# Substitutions in a minibinder against a CoA-binding domain-containing protein

The target is a CoA-binding domain-containing protein from Bacillota.

Target sequence: MDYVEEALKRKVWAVVGATDTKEKFGYKIYKNLKLSGYTVYPVNPHYQSVDGDICYESLLKLPVLPEVVDMVVSPKIGDKFVEEAAKLGVDIIWFQPGAESEELVNKAKNLGLNVVYNTCVMIESDKRK

Starting binder: SKYYYREEFALFFIVEMGKLGIDDPLFKKALEKALALYDAIKEGDDKKIEKAWKEFKEAVIDWVEN

A model of the two together, with the target as the first chain:
């Protein structure tokens, strides 16, 4: 929770679990962040593109270092992406509600990541518009 | 209350997501869990709230991942 304001001040984001299925949460989060004026990269190994943008199979493949990684996948799937974020030196990792587990949050913290969880980025961003 | 973030997310799901007409049984399950969480918070039963929160989060991620 302490890092919500810090994350929203950053400019470059990645959304792990972004999808090109408009009804899904990952699409709505990705689109919301773009419309809010952030530079956002979609990460999902199952997609070639999301909302007309190139989609990357991993954080390691991104053309720039994201400052914030938003996690919209189960903790099981998210585990490898937490490792990638830590390897890259990502500043903040934000787990959408349900994307975290106690173990995964502790892992992220032990790897030196600043963690946000139990709140939705769309809600927090909208409060500040 | 100490549950205002959970209530806020539940209401967001019920109101903003619920009005979109999403025809997906996993989404419908997540909506039912959001309603159950909201009701538990209004009742003020801490044990019920913790259970409903866990179930709501599980239903959301199930929907997200198909």

All structures and outcomes here are computed predictions about the interface, not measurements.

## Round 1

Q: The starting binder is the first incumbent, the design to beat. Its E65 rests against target V73 and S74, hydrogen-bonding to the serine's backbone and side chain. Does E65D leave predicted binding increased, decreased or unchanged?

A: Greatly decreased, so the substitution is dropped. No reliable pose emerges. Aspartate keeps the charge but is one carbon shorter, probably too short to reach target S74.

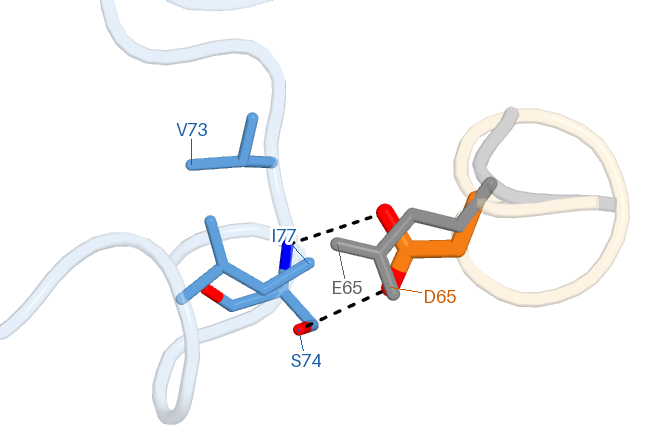
E65D beside target V73, S74 and I77, with the old side chain gray, the new one orange and target residues blue. Dashes in these pictures mark polar contacts in a single prediction; a bond that most other predictions lack is treated as absent in the text.

## Round 2

Q: Binder K57 lies against target P97 and G98 and forms a salt bridge with E100. Would one anticipate weaker predicted binding from K57H?

A: Yes, predicted binding is far weaker, and the incumbent stays. The binder's placement becomes uncertain. Histidine, shorter and mostly neutral, likely cannot maintain the salt bridge.

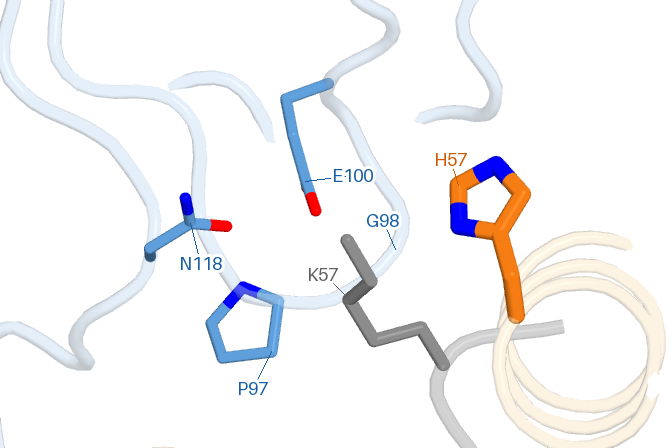
K57H with target P97, G98, E100 and N118.

## Round 3

Q: Binder E8 and D24 form salt bridges with target K127 and K24, respectively, while binder I61 contacts target V73, S74, G98 and A99. Are E8D, D24L and I61L together bad news for predicted binding?

A: Yes, very bad news, and none is kept. D8 has no steady partner, L24 meets target E23, and L61 retains only target S74. The binder shifts, and its F9 loses target F25, C120 and I123. Lost charge pairs and altered packing may both contribute.

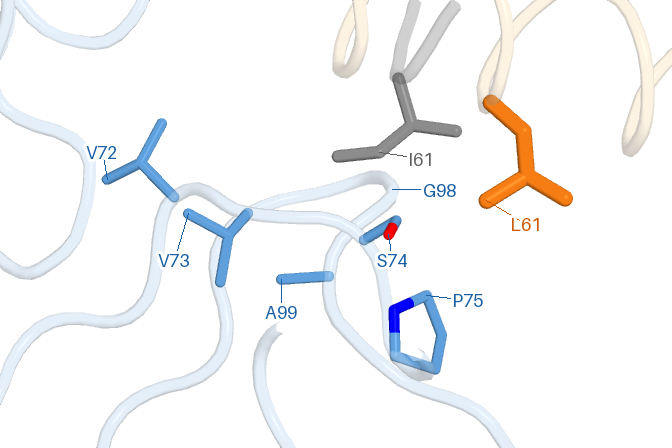
I61L with target V72, V73, S74, P75, G98 and A99.

## Round 4

Q: Binder F12, on helix 1, nestles against target F25, M122 and I123. Sort F12K by prediction: stronger binder, weaker binder or no change.

A: A much weaker predicted binder, so F12 stays. The complex cannot be modelled with confidence. A charged lysine probably suits this hydrophobic patch poorly.

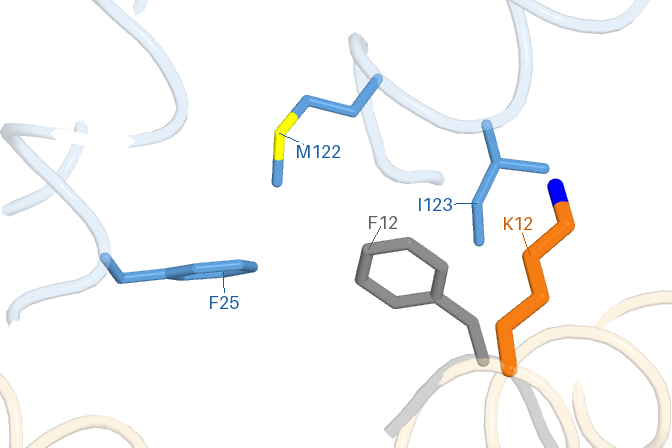
F12K laid onto the incumbent's pose, with target F25, M122 and I123.

## Round 5

Q: Binder L20 leans on target K28. Can L20E be regarded as beneficial for predicted binding?

A: No, it is roughly inconsequential, and the incumbent stays. E20 forms a salt bridge with target K28, apparently a fair trade for leucine's packing.

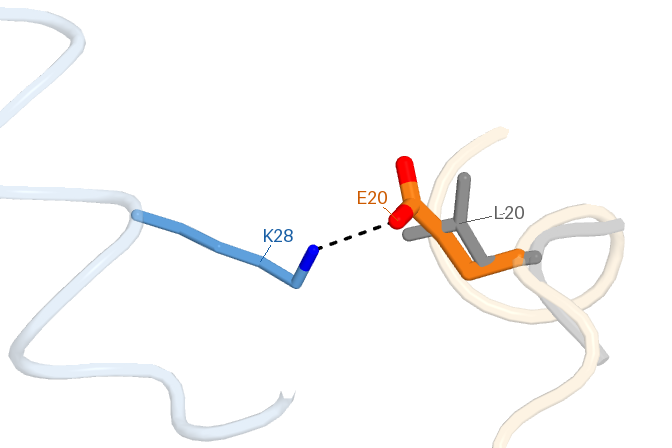
L20E with target K28.

## Round 6

Q: Binder S1 has no steady target contact, E8 pairs with target K127 near the like-charged E124, and V60 touches target F25. Classify predicted binding after S1R, E8K and V60L as increased, decreased or unchanged.

A: Decreased, and the set is discarded. R1 remains without a partner, K8 only grazes target I123, and L60 reaches target F25 and P97. The lost salt bridge is a plausible cause, though this round cannot isolate it.

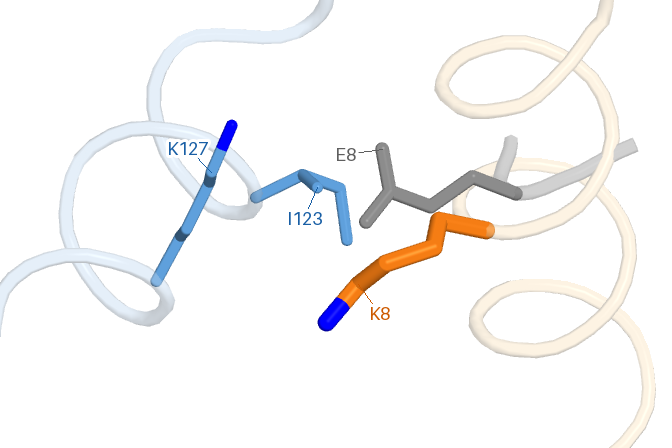
E8K with target I123 and K127.

## Round 7

Q: Binder F9 sits among target F25, P97, C120 and I123. Binder F12 covers target F25, M122 and I123, and L20 meets target K28. Would one expect weaker predicted binding with F9W, F12V and L20P?

A: Yes, binding is predicted to be far weaker, and the incumbent holds. No trustworthy pose results. Tryptophan may crowd its site, valine may leave a gap, and proline may disrupt helix 1.

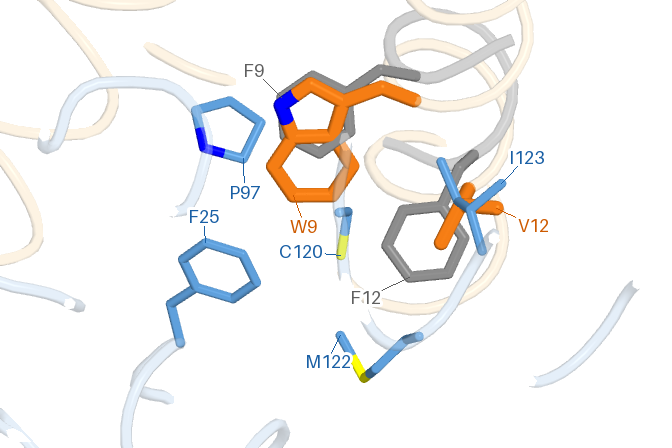
F9W and F12V with target F25, P97, C120, M122 and I123.

## Round 8

Q: Binder K57 pairs with target E100. Binder W63 lies against target K24 and F25, with a backbone hydrogen bond to K24, which binder N66 just brushes. Are K57Q, W63Y and N66Y bad news for predicted binding?

A: Yes, very bad news, and all are dropped. The pose is too uncertain to read. Losing lysine's charge or tryptophan's broad ring could be responsible.

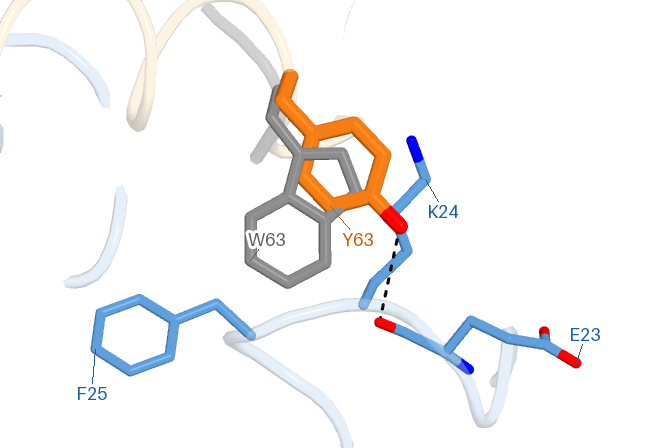
W63Y with target E23, K24 and F25.

## Round 9

Q: Binder F12 contacts target F25, M122 and I123. Does F12S belong under stronger, weaker or unchanged predicted binding?

A: Much weaker, so F12 remains. No dependable pose is found. Small, polar serine fares as poorly as lysine, suggesting that this site needs a large nonpolar surface.

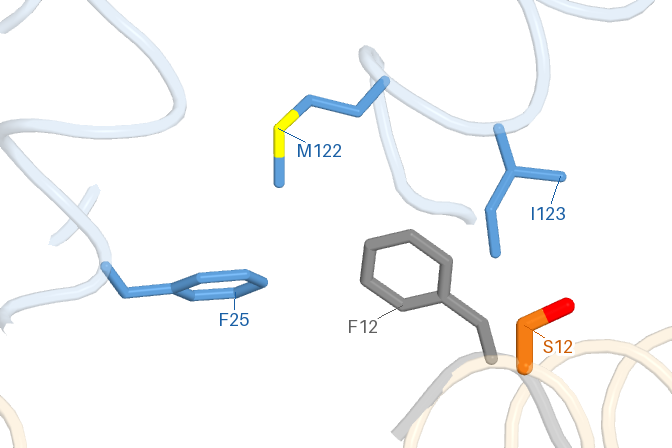
F12S laid onto the incumbent's pose, with target F25, M122 and I123.

## Round 10

Q: On binder helix 3, W53 touches target P97 and N118, V60 touches target F25, and V64 touches target F25 and V72. Are W53V, V60F and V64I predicted to benefit binding?

A: No, they are predicted to be detrimental and are not kept. V53 loses steady contact, F60 meets target F25 and P97, and I64 meets target F25 and G98. The pose shifts: binder Y4 and Y5 gain contacts, but F9 and F12 leave target F25. Added bulk on helix 3 may displace them.

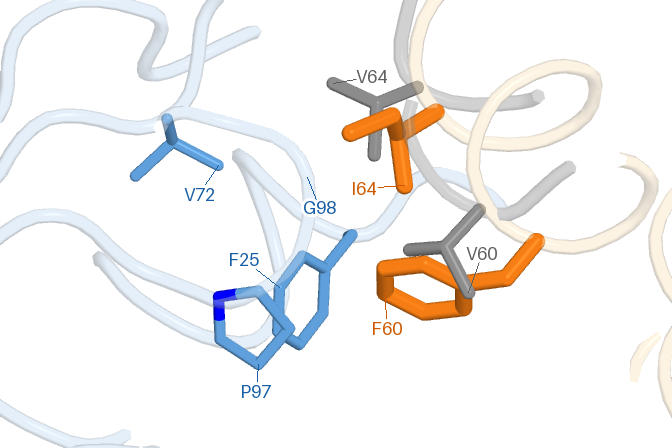
V64I and V60F with target F25, V72, P97 and G98.

## Round 11

Q: Binder F9 contacts target F25, P97, C120 and I123. Binder D24 pairs with target K24, and W53 covers target P97 and N118. Is predicted binding increased, decreased or unchanged by F9V, D24Y and W53S?

A: Sharply decreased, leaving the incumbent in place. The binder has no convincing placement. Removing large aromatic side chains along with a salt bridge probably strips away too much, although the individual costs are unknown.

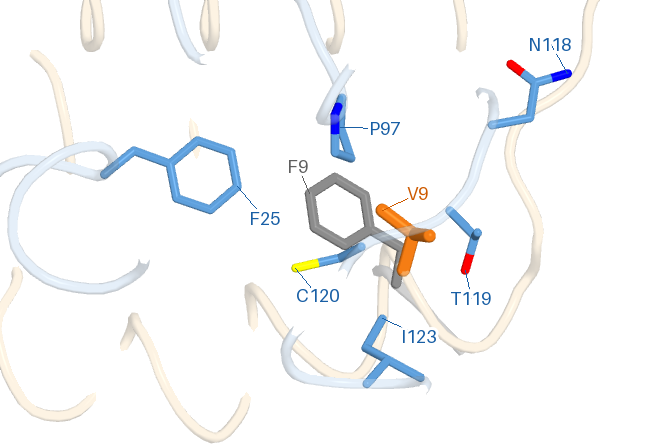
F9V with target F25, P97, N118, T119, C120 and I123.

## Round 12

Q: Binder E65 touches target V73 and hydrogen-bonds to target S74. Would one anticipate weaker predicted binding from E65I?

A: Yes, predicted binding is much weaker, so E65 stays. The modelled pose is unreliable. Isoleucine's side chain cannot hydrogen-bond, and together with E65D this suggests that both reach and polarity matter.

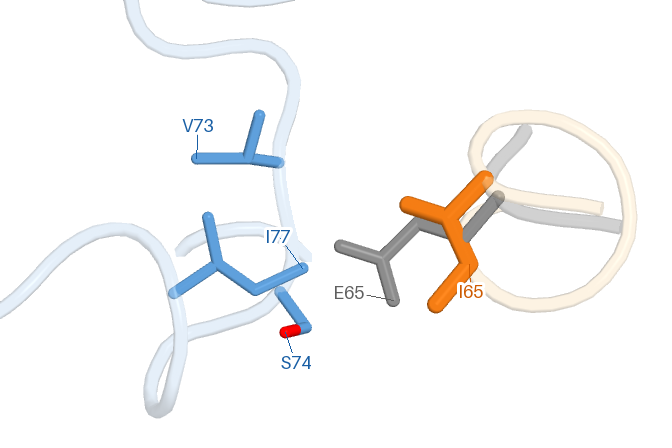
E65I with target V73, S74 and I77.

## Round 13

Q: Binder Y5 rests on target M1, L20 rests on target K28, and E32, on helix 2, has no steady target contact. Are Y5K, L20E and E32K bad news for predicted binding?

A: No, they are very good news, and all three enter the new incumbent. K5 forms a salt bridge with target E124, E20 forms one with target K28, and binder F13 gains contact with target F25. K32 has no steady target partner. Since L20E alone changes little, K5's charge pairing is a likely contributor, but E32K or a combined effect cannot be excluded.

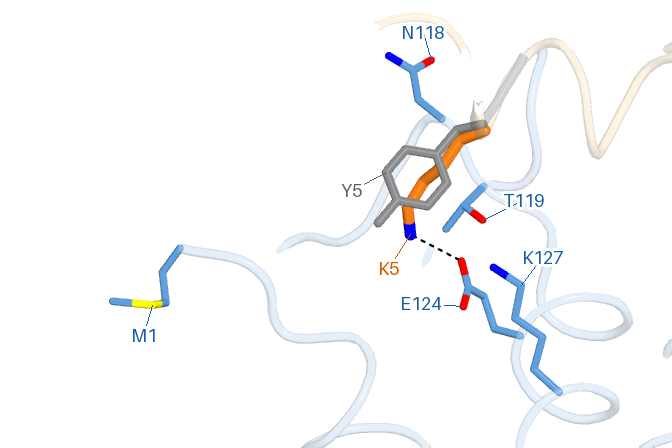
Y5K with target M1, N118, T119, E124 and K127.

## Round 14

Q: Binder E8 forms a salt bridge with target K127. Sort E8S by prediction: stronger binder, weaker binder or no change.

A: A weaker predicted binder, so E8 stays. S8 merely skims target I123, and binder D24 loses its bridge to target K24. New contacts from binder Y4, K5 and W53 apparently fail to offset the lost charge pairs.

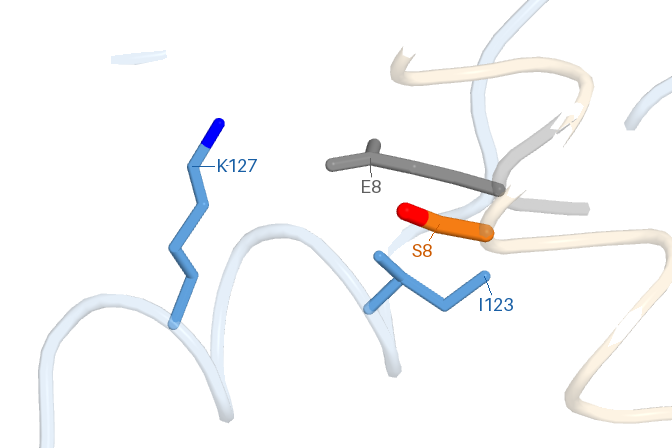
E8S with target I123 and K127.

## Round 15

Q: Binder F56, on helix 3, makes no steady contact with the target. Can F56M be regarded as beneficial for predicted binding?

A: Yes, it is beneficial and joins the incumbent. M56 has no steady target contact either, while binder F12 and M17 lose contact with target F25. These contacts do not explain the gain; flexible methionine might adjust packing within the binder.

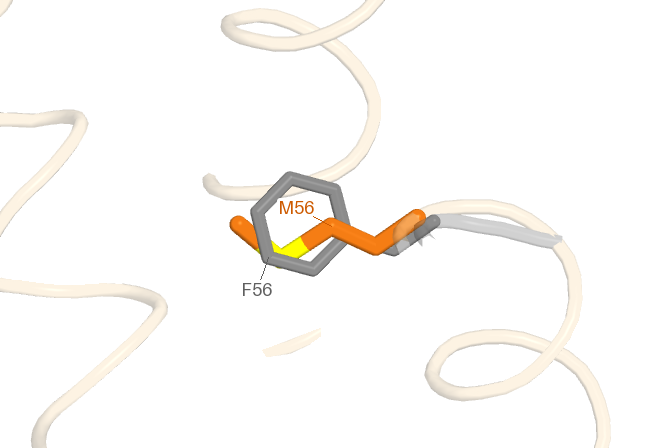
F56M, with no target residue near enough to draw.

## Round 16

Q: Binder K5 pairs with target E124 and E8 with target K127, each also near a like charge. Binder K19 has no steady target contact. Classify predicted binding after K5A, E8K and K19A as increased, decreased or unchanged.

A: About unchanged, and the incumbent stands. A5 lightly touches target T119, I123 and E124, while K8 lies against target I123. Both salt bridges vanish, as do some contacts of binder F12, F13 and E65. New ones may compensate: binder Y4 meets target K127, F12 meets target K28, and W53 hydrogen-bonds to target N118. The bridges' value seems to depend on context.

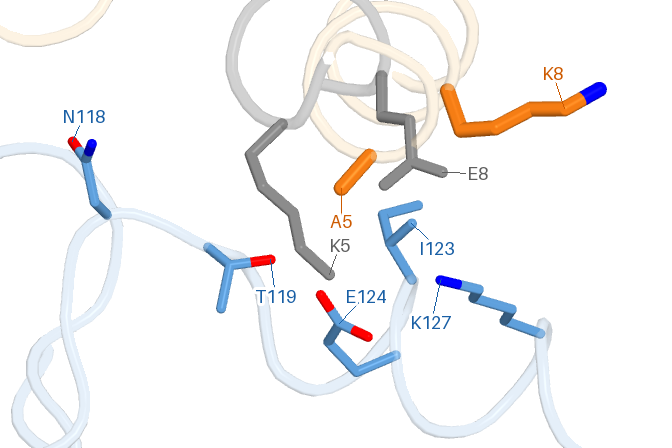
K5A and E8K with target N118, T119, I123, E124 and K127.

## Round 17

Q: Binder K5 pairs with target E124, F9 sits among target F25, P97, C120 and I123, and binder D23 grazes target E23. Would one expect weaker predicted binding with K5F, F9L and D23S?

A: Yes, binding is predicted to be far weaker, and none is kept. F5 meets target T119, L9 retains only target P97, and binder W53 leaves target P97 and N118. Binder S23, D24 and W63 gain hydrogen bonds to target E23, which apparently cannot replace the lost packing and salt bridge.

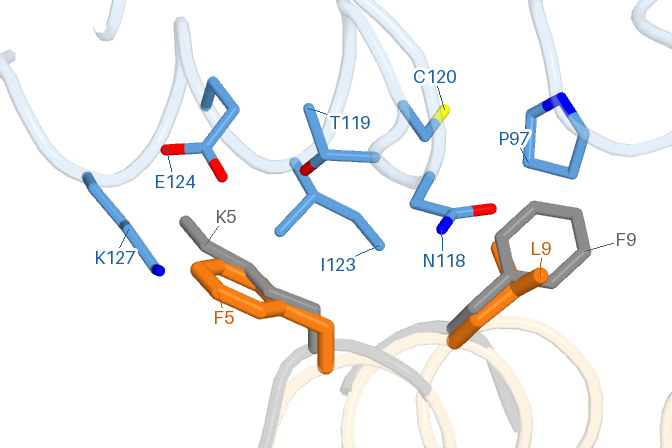
K5F and F9L with target P97, T119, C120, I123 and E124.

## What the target wants

The best design carries Y5K, L20E, E32K and F56M. Its interface is confidently modelled, and it is predicted to bind far better than the start.

Final binder: SKYYKREEFALFFIVEMGKEGIDDPLFKKALKKALALYDAIKEGDDKKIEKAWKEMKEAVIDWVEN

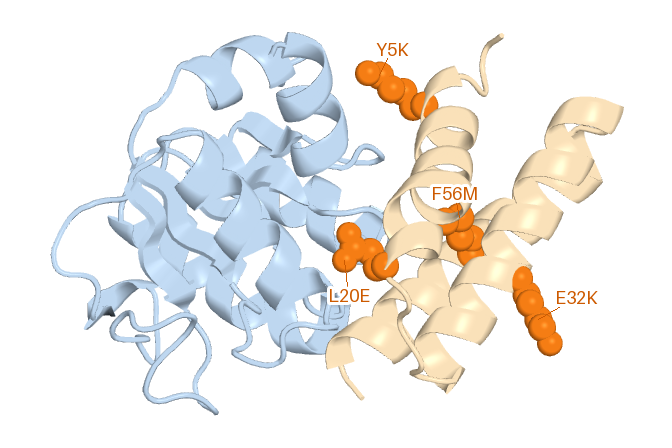
The final complex, with the target pale blue, the binder pale orange and side chains that differ from the start as orange spheres.

The predictions favor a hydrophobic center, with binder F9, F12 and F13 covering the patch formed by target F25, P97, C120, M122 and I123. Only F12 is tested alone. On binder helix 3, they favor a long cation at 57 for target E100 and glutamate at 65 for target S74. Grouped substitutions suggest, less firmly, keeping aromatic W53 and W63 and branched V60, I61 and V64.

Around that center, the predictions favor complementary charges: binder K5, E8, E20 and D24 opposite target E124, K127, K28 and K24, respectively, though not every pair is indispensable. They also prefer methionine to phenylalanine at binder position 56. They argue against polar residues at binder position 12, histidine at 57, a shorter or nonpolar side chain at 65, and combinations that shrink F9 or W53.